Interviewer: The target is a WG repeat-containing protein from Paenibacillus: SMAQPFSEGLAFVERNGVTFYINKKGTKVIQGFKAGGLFKGGLAPAGQGQRYGYINTSGRFVIKSKFYWADDFNGELAVISLLVPNSREEIRGYVNRSGAIVWPPASELPNGVTKLQ

The starting design is a 67-residue minibinder: SLLEELLEIARGPEPVTEERAHRAYRLMRALVRETDDPDAIGSYKQRLYYAKYRYERENGKTFERPN

This is the structural model for those sequences.
Amino acid sequence: SMAQPFSEGLAFVERNGVTFYINKKGTKVIQGFKAGGLFKGGLAPAGQGQRYGYINTSGRFVIKSKFYWADDFNGELAVISLLVPNSREEIRGYVNRSGAIVWPPASELPNGVTKLQ
Amino acid sequence: SLLEELLEIARGPEPVTEERAHRAYRLMRALVRETDDPDAIGSYKQRLYYAKYRYERENGKTFERPN
């Protein structure tokens, strides 16, 4: 069993191999993600497999699942990474709260990465 | 095994130093590369989130992805 700290009233937990977010009353409020992070400004990184996006407190993707690694938001930006398919190359970047990659510019991304959008 | 080492960093008694947190990231990447099973991949990434938050709690620092 593992539990992450509460953030904005929700915590990602694993019990008996099952993962979910609970509220402070212990009620399951979001299911269906194998991994997730902390809610910051109403968004948390979450995913089921290889790709991660950002969900709202209702468990719906606001930023659809496309990142290899998705860190918690820090104000208006979050650190993310993209993995080129069939490659060891990992491209680090920043996403804003609307889901736009604000760095690096799309013109500077390797061709394999641009196909993920 | 790589999985046992990742689990030890995520759940073991020893402190999560910066070096061990970086190691956890590299272990997660290695494990993810070796499977197409989304449940396994998700589990490996979940262990990394947990190691990250342990590191941050124990050290008062933000986890930064290595290299």

Where do they meet?

Designer: Mostly along the binder's third helix, which lies across target strands and loops. Binder Y49 sits among target A35, G36, P45, Y52 and W69, while binder R47 pairs with target E14, and K52 with target D71 and D72. The second helix and the tail reach target E90. Every structure and binding outcome here is computed, not measured. Each candidate is compared with the parent sequence, the best design up to that point.

Interviewer: Does D39H/S43Y make this a better binder?

Designer: No, a far worse one by prediction. Both third-helix positions only graze target K34, with D39 also near Q48, and the candidate has no reliable pose. Two rings may crowd this edge, but their effects can't be separated.

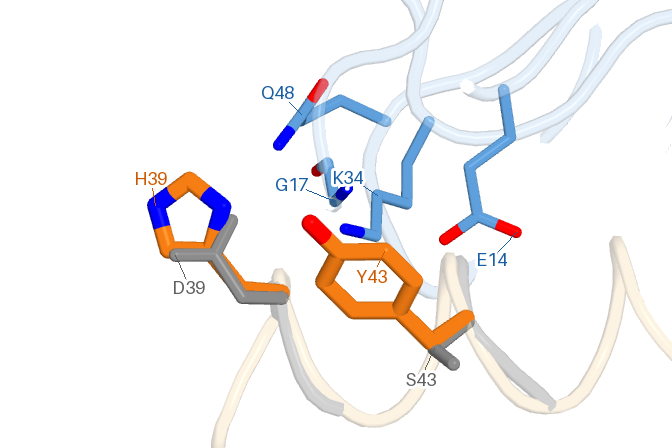
D39H/S43Y on the parent's pose near target K34 and Q48, with old side chains gray, new ones orange and target residues blue. Here and below, any dashes link polar atoms that lie close in one sampled model; only those that persist from model to model count as bonds in the text.

Interviewer: Could R26Y/R47H boost predicted affinity?

Designer: No, it's predicted to reduce binding. Position 26, in the second helix, makes no lasting contact either way. R47 lies against target M2 and forms a salt bridge with E14, whereas the shorter, mostly neutral histidine just brushes M2. Binder R11 picks up E14, apparently without making up the loss.

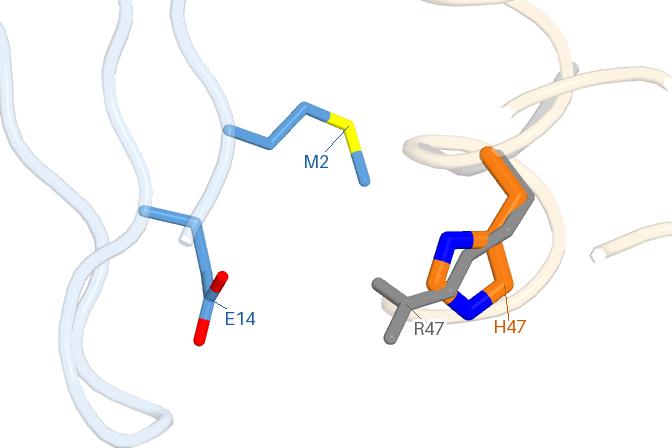
R47H with target M2 and E14.

Interviewer: Would F63Y make the binder better?

Designer: Probably not; it looks worse in the model. This tail phenylalanine skims target D71, and tyrosine makes no consistent contact. Binder Q46 gains a hydrogen bond to target G36, so the contacts don't explain the decline.

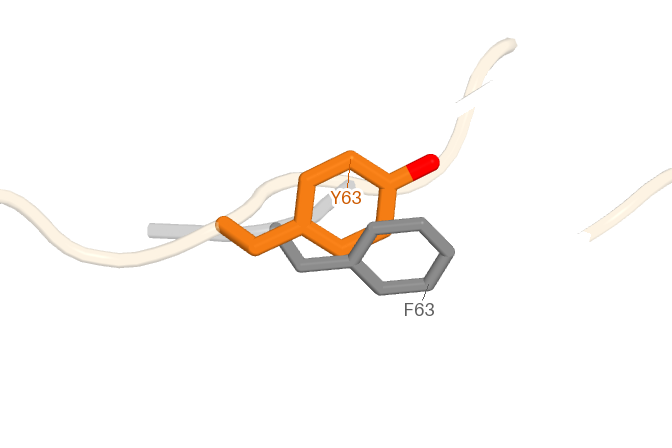
A close-up of F63Y.

Interviewer: I'm tempted to drop R47L from the panel. Would that mean missing a better binder?

Designer: No, drop it; predicted binding falls sharply, with no trustworthy pose. Leucine might still lean on target M2, but it cannot pair with E14, which suggests that arginine's charge and reach matter.

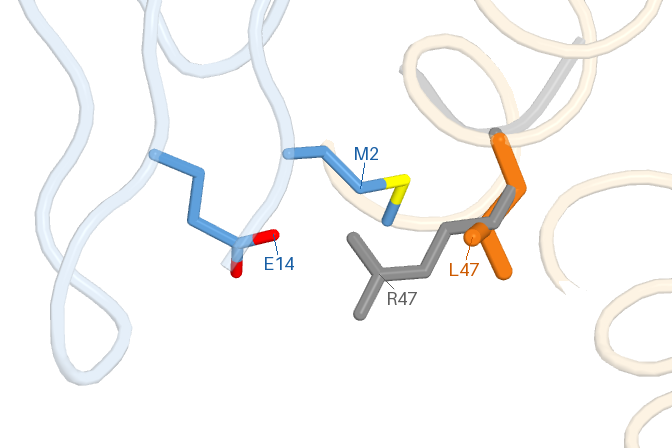
R47L on the parent's pose, with target M2 and E14.

Interviewer: Is the interaction likely to be reinforced by R65Y?

Designer: Yes, the prediction has it reinforced. In the tail, R65 pairs with target E90 but sits close to the positive R92. Tyrosine gives up that salt bridge, nestles against target W69, D71, V79 and R92, and hydrogen-bonds to W69 and D71. Better packing and relief from repulsion plausibly outweigh the loss. R65Y joins the parent sequence.

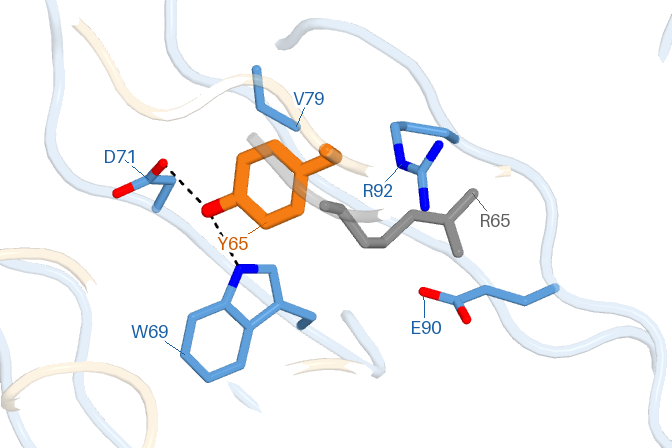
R65Y among target W69, D71, V79, E90 and R92.

Interviewer: Does Y50H make it a better binder?

Designer: No, it's predicted to be much the same. The third-helix tyrosine rests on target M2 and Q4, and histidine keeps only M2, so the Q4 contact seems dispensable. The parent keeps Y50.

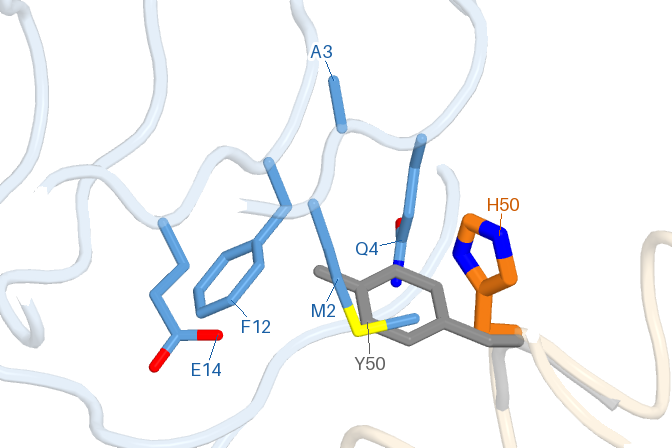
Y50H beside target M2 and Q4.

Interviewer: Could R47K/K52I boost modelled binding?

Designer: No, expected binding drops steeply, and no dependable pose emerges. Lysine retains a positive charge for target E14, though with less reach, while isoleucine cannot reproduce K52's salt bridges to D71 and D72. Either edit could contribute.

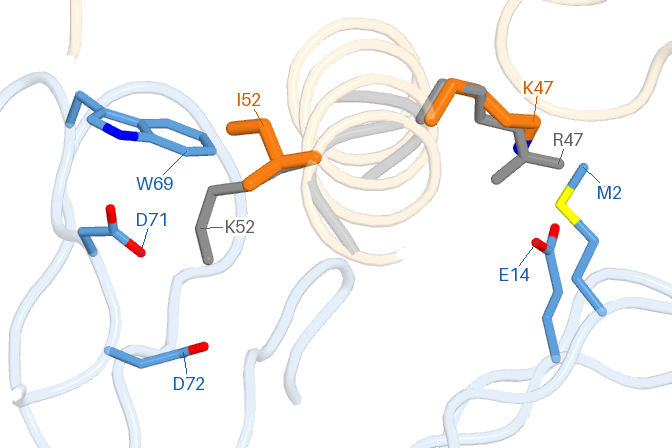
R47K/K52I on the parent's pose, with target E14, D71 and D72.

Interviewer: Would R33P/K52Q improve it?

Designer: Probably not; the prediction is far worse, with the pose uncertain. R33 hardly reaches target R88, but proline could disturb the second helix. Glutamine at 52 offers hydrogen bonds to the two target aspartates without balancing their charge. I can't divide the blame.

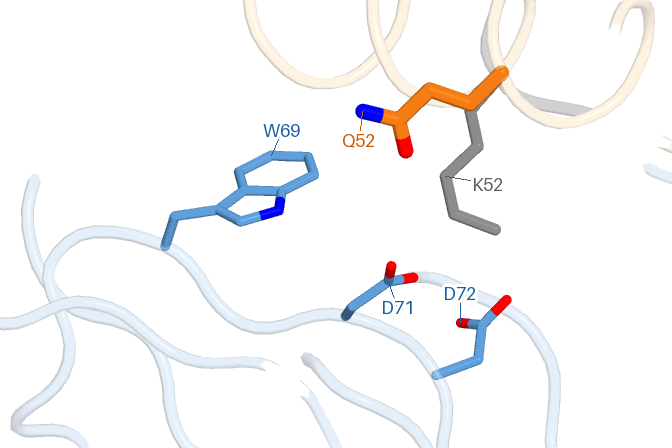
K52Q on the parent's pose, with target W69, D71 and D72.

Interviewer: If I leave out K52E, am I missing a better binder?

Designer: No, computed binding declines severely, and the model can't place the binder with confidence. This single edit puts a negative charge where lysine bridges target D71 and D72, presumably turning attraction into repulsion.

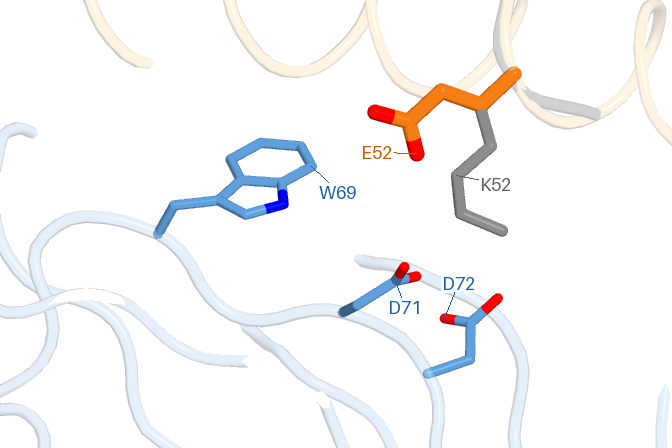
K52E on the parent's pose, with target D71 and D72.

Interviewer: Is G42R likely to reinforce the interaction?

Designer: No, it's predicted to undermine it. This third-helix glycine lightly meets target K34, A35, Q48, G49 and Y52. Arginine hydrogen-bonds to G49's backbone but presses against the positive K34, while binder I41 loses target G49 and Y49 loses P45. Bulk and like charge may cost more than the new contacts return.

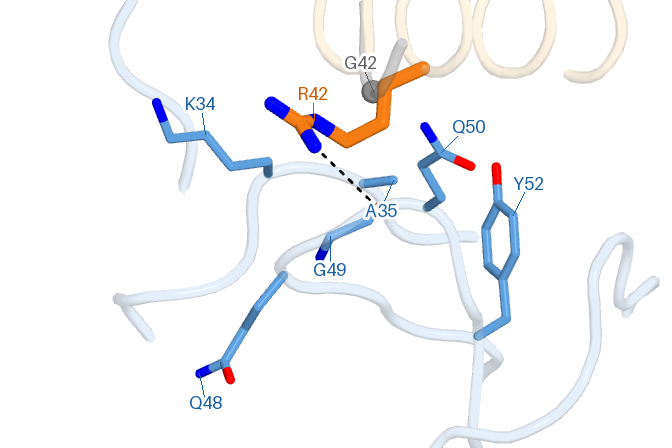
G42R among target K34, A35, G49 and Y52.

Interviewer: Does I41T give a better binder?

Designer: No, a much worse one in the model. Isoleucine, in the third helix, covers target G49 and Q50; the smaller, polar threonine holds only Q50. Losing hydrophobic cover may matter, though that modest change hardly explains so large a drop.

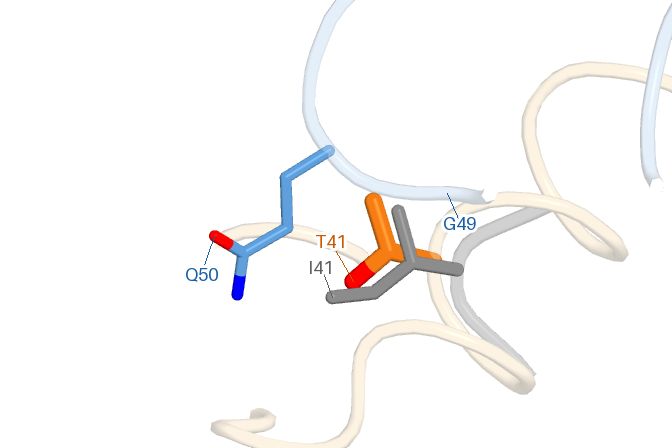
I41T with target G49 and Q50.

Interviewer: Could R33A/Y53D raise the expected affinity?

Designer: No, predicted affinity plunges, leaving no credible pose. R33 is marginal at target R88. Y53, in the third helix, touches target Q4, L38 and D72, hydrogen-bonding to L38's backbone and to D72. Aspartate removes the ring and brings like charge toward D72, making it the likelier cause, though it isn't tested alone.

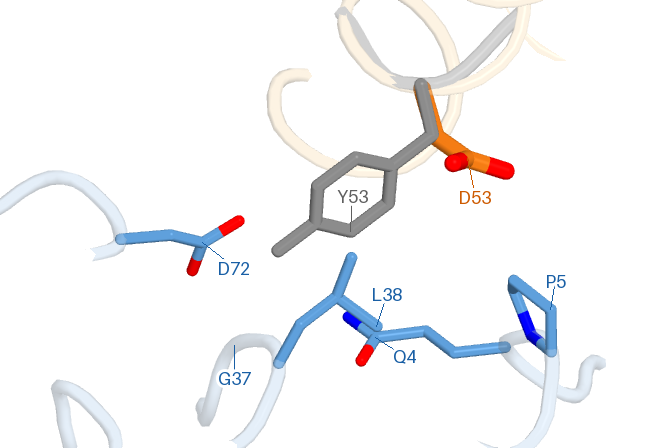
Y53D on the parent's pose, with target Q4, L38 and D72.

Interviewer: Would R11L make the binder better?

Designer: Probably not; modelled binding looks unchanged. Arginine and leucine both rest against target M2 from the first helix, so that contact doesn't seem to need a charge. R11 stays.

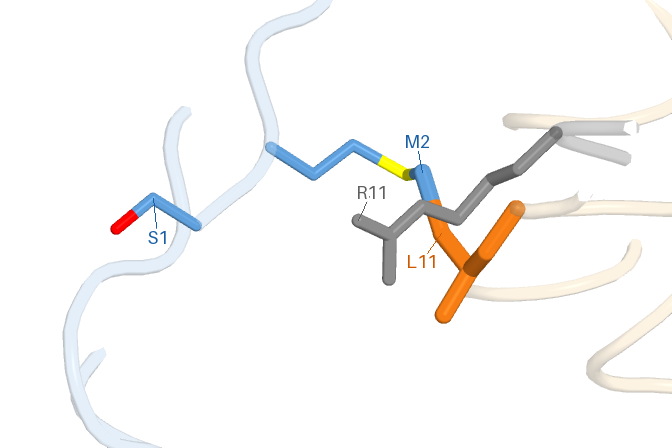
R11L beside target S1 and M2.

Interviewer: I'm inclined to skip R47Q/K52A. Would I miss an improvement?

Designer: No, expected binding is far poorer, without a convincing pose. The edits remove the positive partners of both target E14 and the D71 and D72 pair, consistent with the earlier losses at each position.

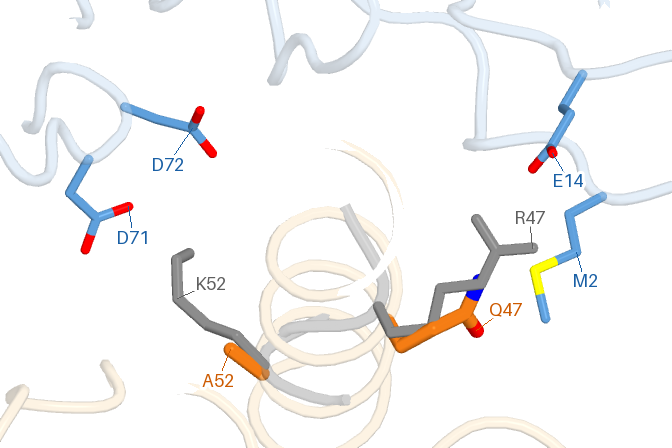
R47Q/K52A on the parent's pose, with target E14, D71 and D72.

Interviewer: Is the interaction likely to be strengthened by Y50F/Y65W?

Designer: No, it's predicted to stay about level. Phenylalanine keeps target M2 and Q4 and adds A3. Tryptophan still lies against target W69, V79 and R92 but lacks tyrosine's hydrogen bonds to W69 and D71. Ring packing may be what counts at 65, unless the edits offset each other. Neither is kept.

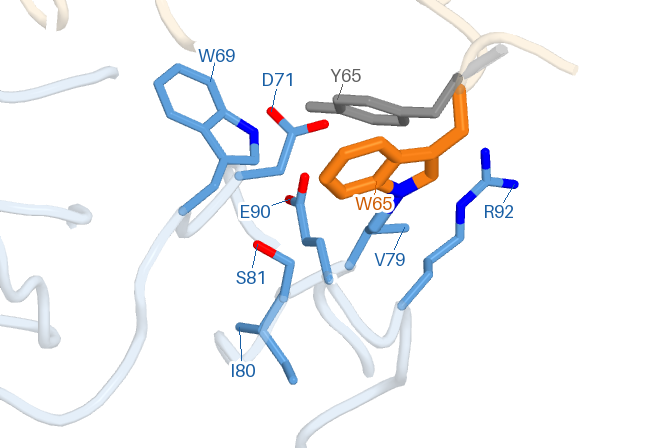
Y65W with target W69, D71, V79 and R92.

Interviewer: Does P38Q make it a better binder?

Designer: Yes, the model says it does. Early in the third helix, proline only skirts target Q48 and G49. Glutamine hydrogen-bonds to Q50's backbone, and binder R29 and K45 gain contact with target Y68. The new bond may secure this end of the helix, despite some packing lost elsewhere. The parent sequence now carries P38Q/R65Y.

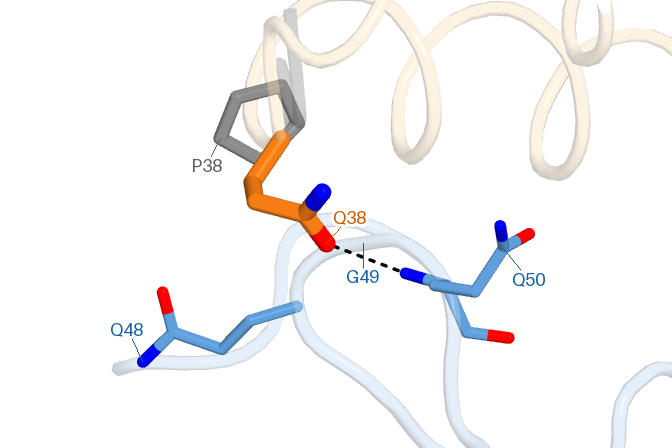
P38Q with target Q48, G49 and Q50.

Interviewer: Could Y25D/Y50F boost predicted binding?

Designer: No, computed binding is greatly reduced, and the pose is unreliable. Y25, in the second helix, touches and hydrogen-bonds to target E90, which aspartate would likely repel. Y50F, by target M2, is tolerated alongside Y65W, so I suspect Y25D.

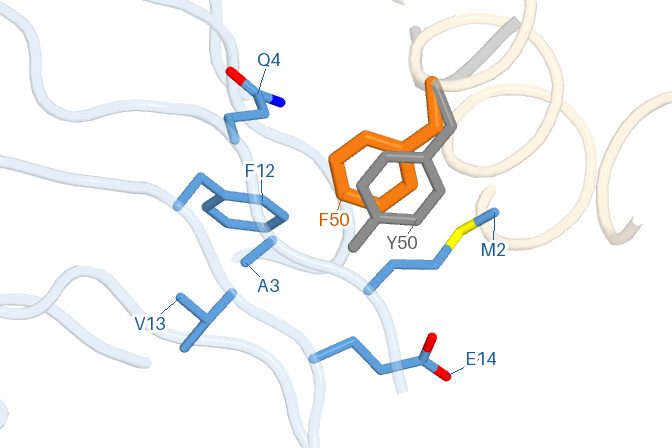
Y50F near target M2, A3 and Q4.

Interviewer: Would K52L improve the binder?

Designer: Probably not; it's predicted to be far worse, with no settled pose. Leucine is uncharged, so it cannot bridge target D71 and D72. Merely avoiding repulsion seems insufficient: this spot appears to want a positive charge.

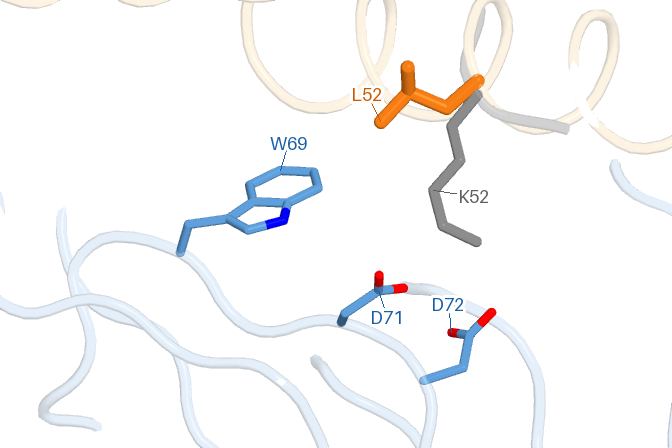
K52L on the parent's pose, with target D71 and D72.

Interviewer: I'm tempted to drop Y50E/P66K. Would that mean missing a better binder?

Designer: Yes, keep it; it's predicted to bind better. Glutamate retains target M2, loses A3 and Q4, and sits near the like-charged E14, but binder R11 now forms a salt bridge with E14. In the tail, lysine meets target V79 where proline had a backbone hydrogen bond to R92, and binder Y25 gains W69 and R92. These rearrangements may explain the gain, but neither edit can claim it alone. Both enter the parent sequence.

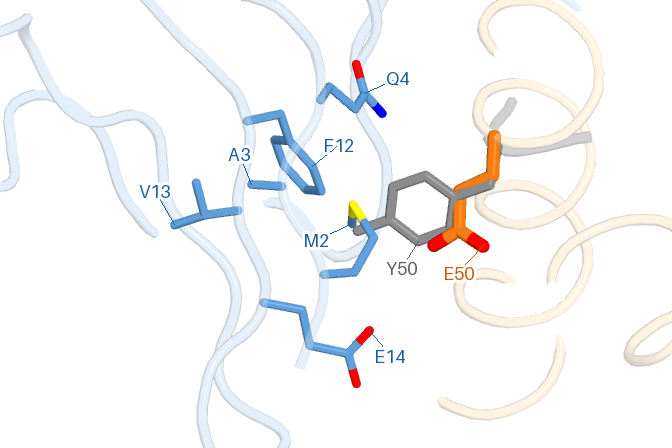
Y50E near target M2, Q4 and E14.

Interviewer: Which design comes out best overall?

Designer: The one carrying P38Q/Y50E/R65Y/P66K, with a confidently modelled interface and far better predicted binding than the start: SLLEELLEIARGPEPVTEERAHRAYRLMRALVRETDDQDAIGSYKQRLYEAKYRYERENGKTFEYKN

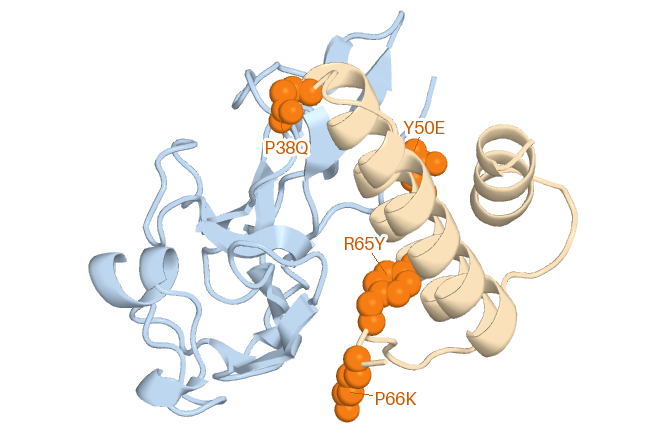
The final complex, with the target pale blue, the binder pale orange and side chains changed from the start as orange spheres.

Interviewer: What does this target want from a binder?

Designer: The predictions favor positive side chains facing its acidic spots: binder R47 at target E14, and K52 at D71 and D72. They favor hydrophobic I41 over target G49, glutamine at 38 reaching Q50's backbone, and an aromatic ring at 65 against W69. Binder Y25 and Y53 look worth keeping for their packing and hydrogen bonds, though each is only changed in a pair. Binder K45 and Y49 sit centrally but go untested, while positions 11 and 50 look tolerant.

The predictions argue against neutralizing 47 or 52, putting acids at 25, 52 or 53, adding a hydroxyl to F63, and crowding target K34 with large side chains, particularly arginine at binder position 42.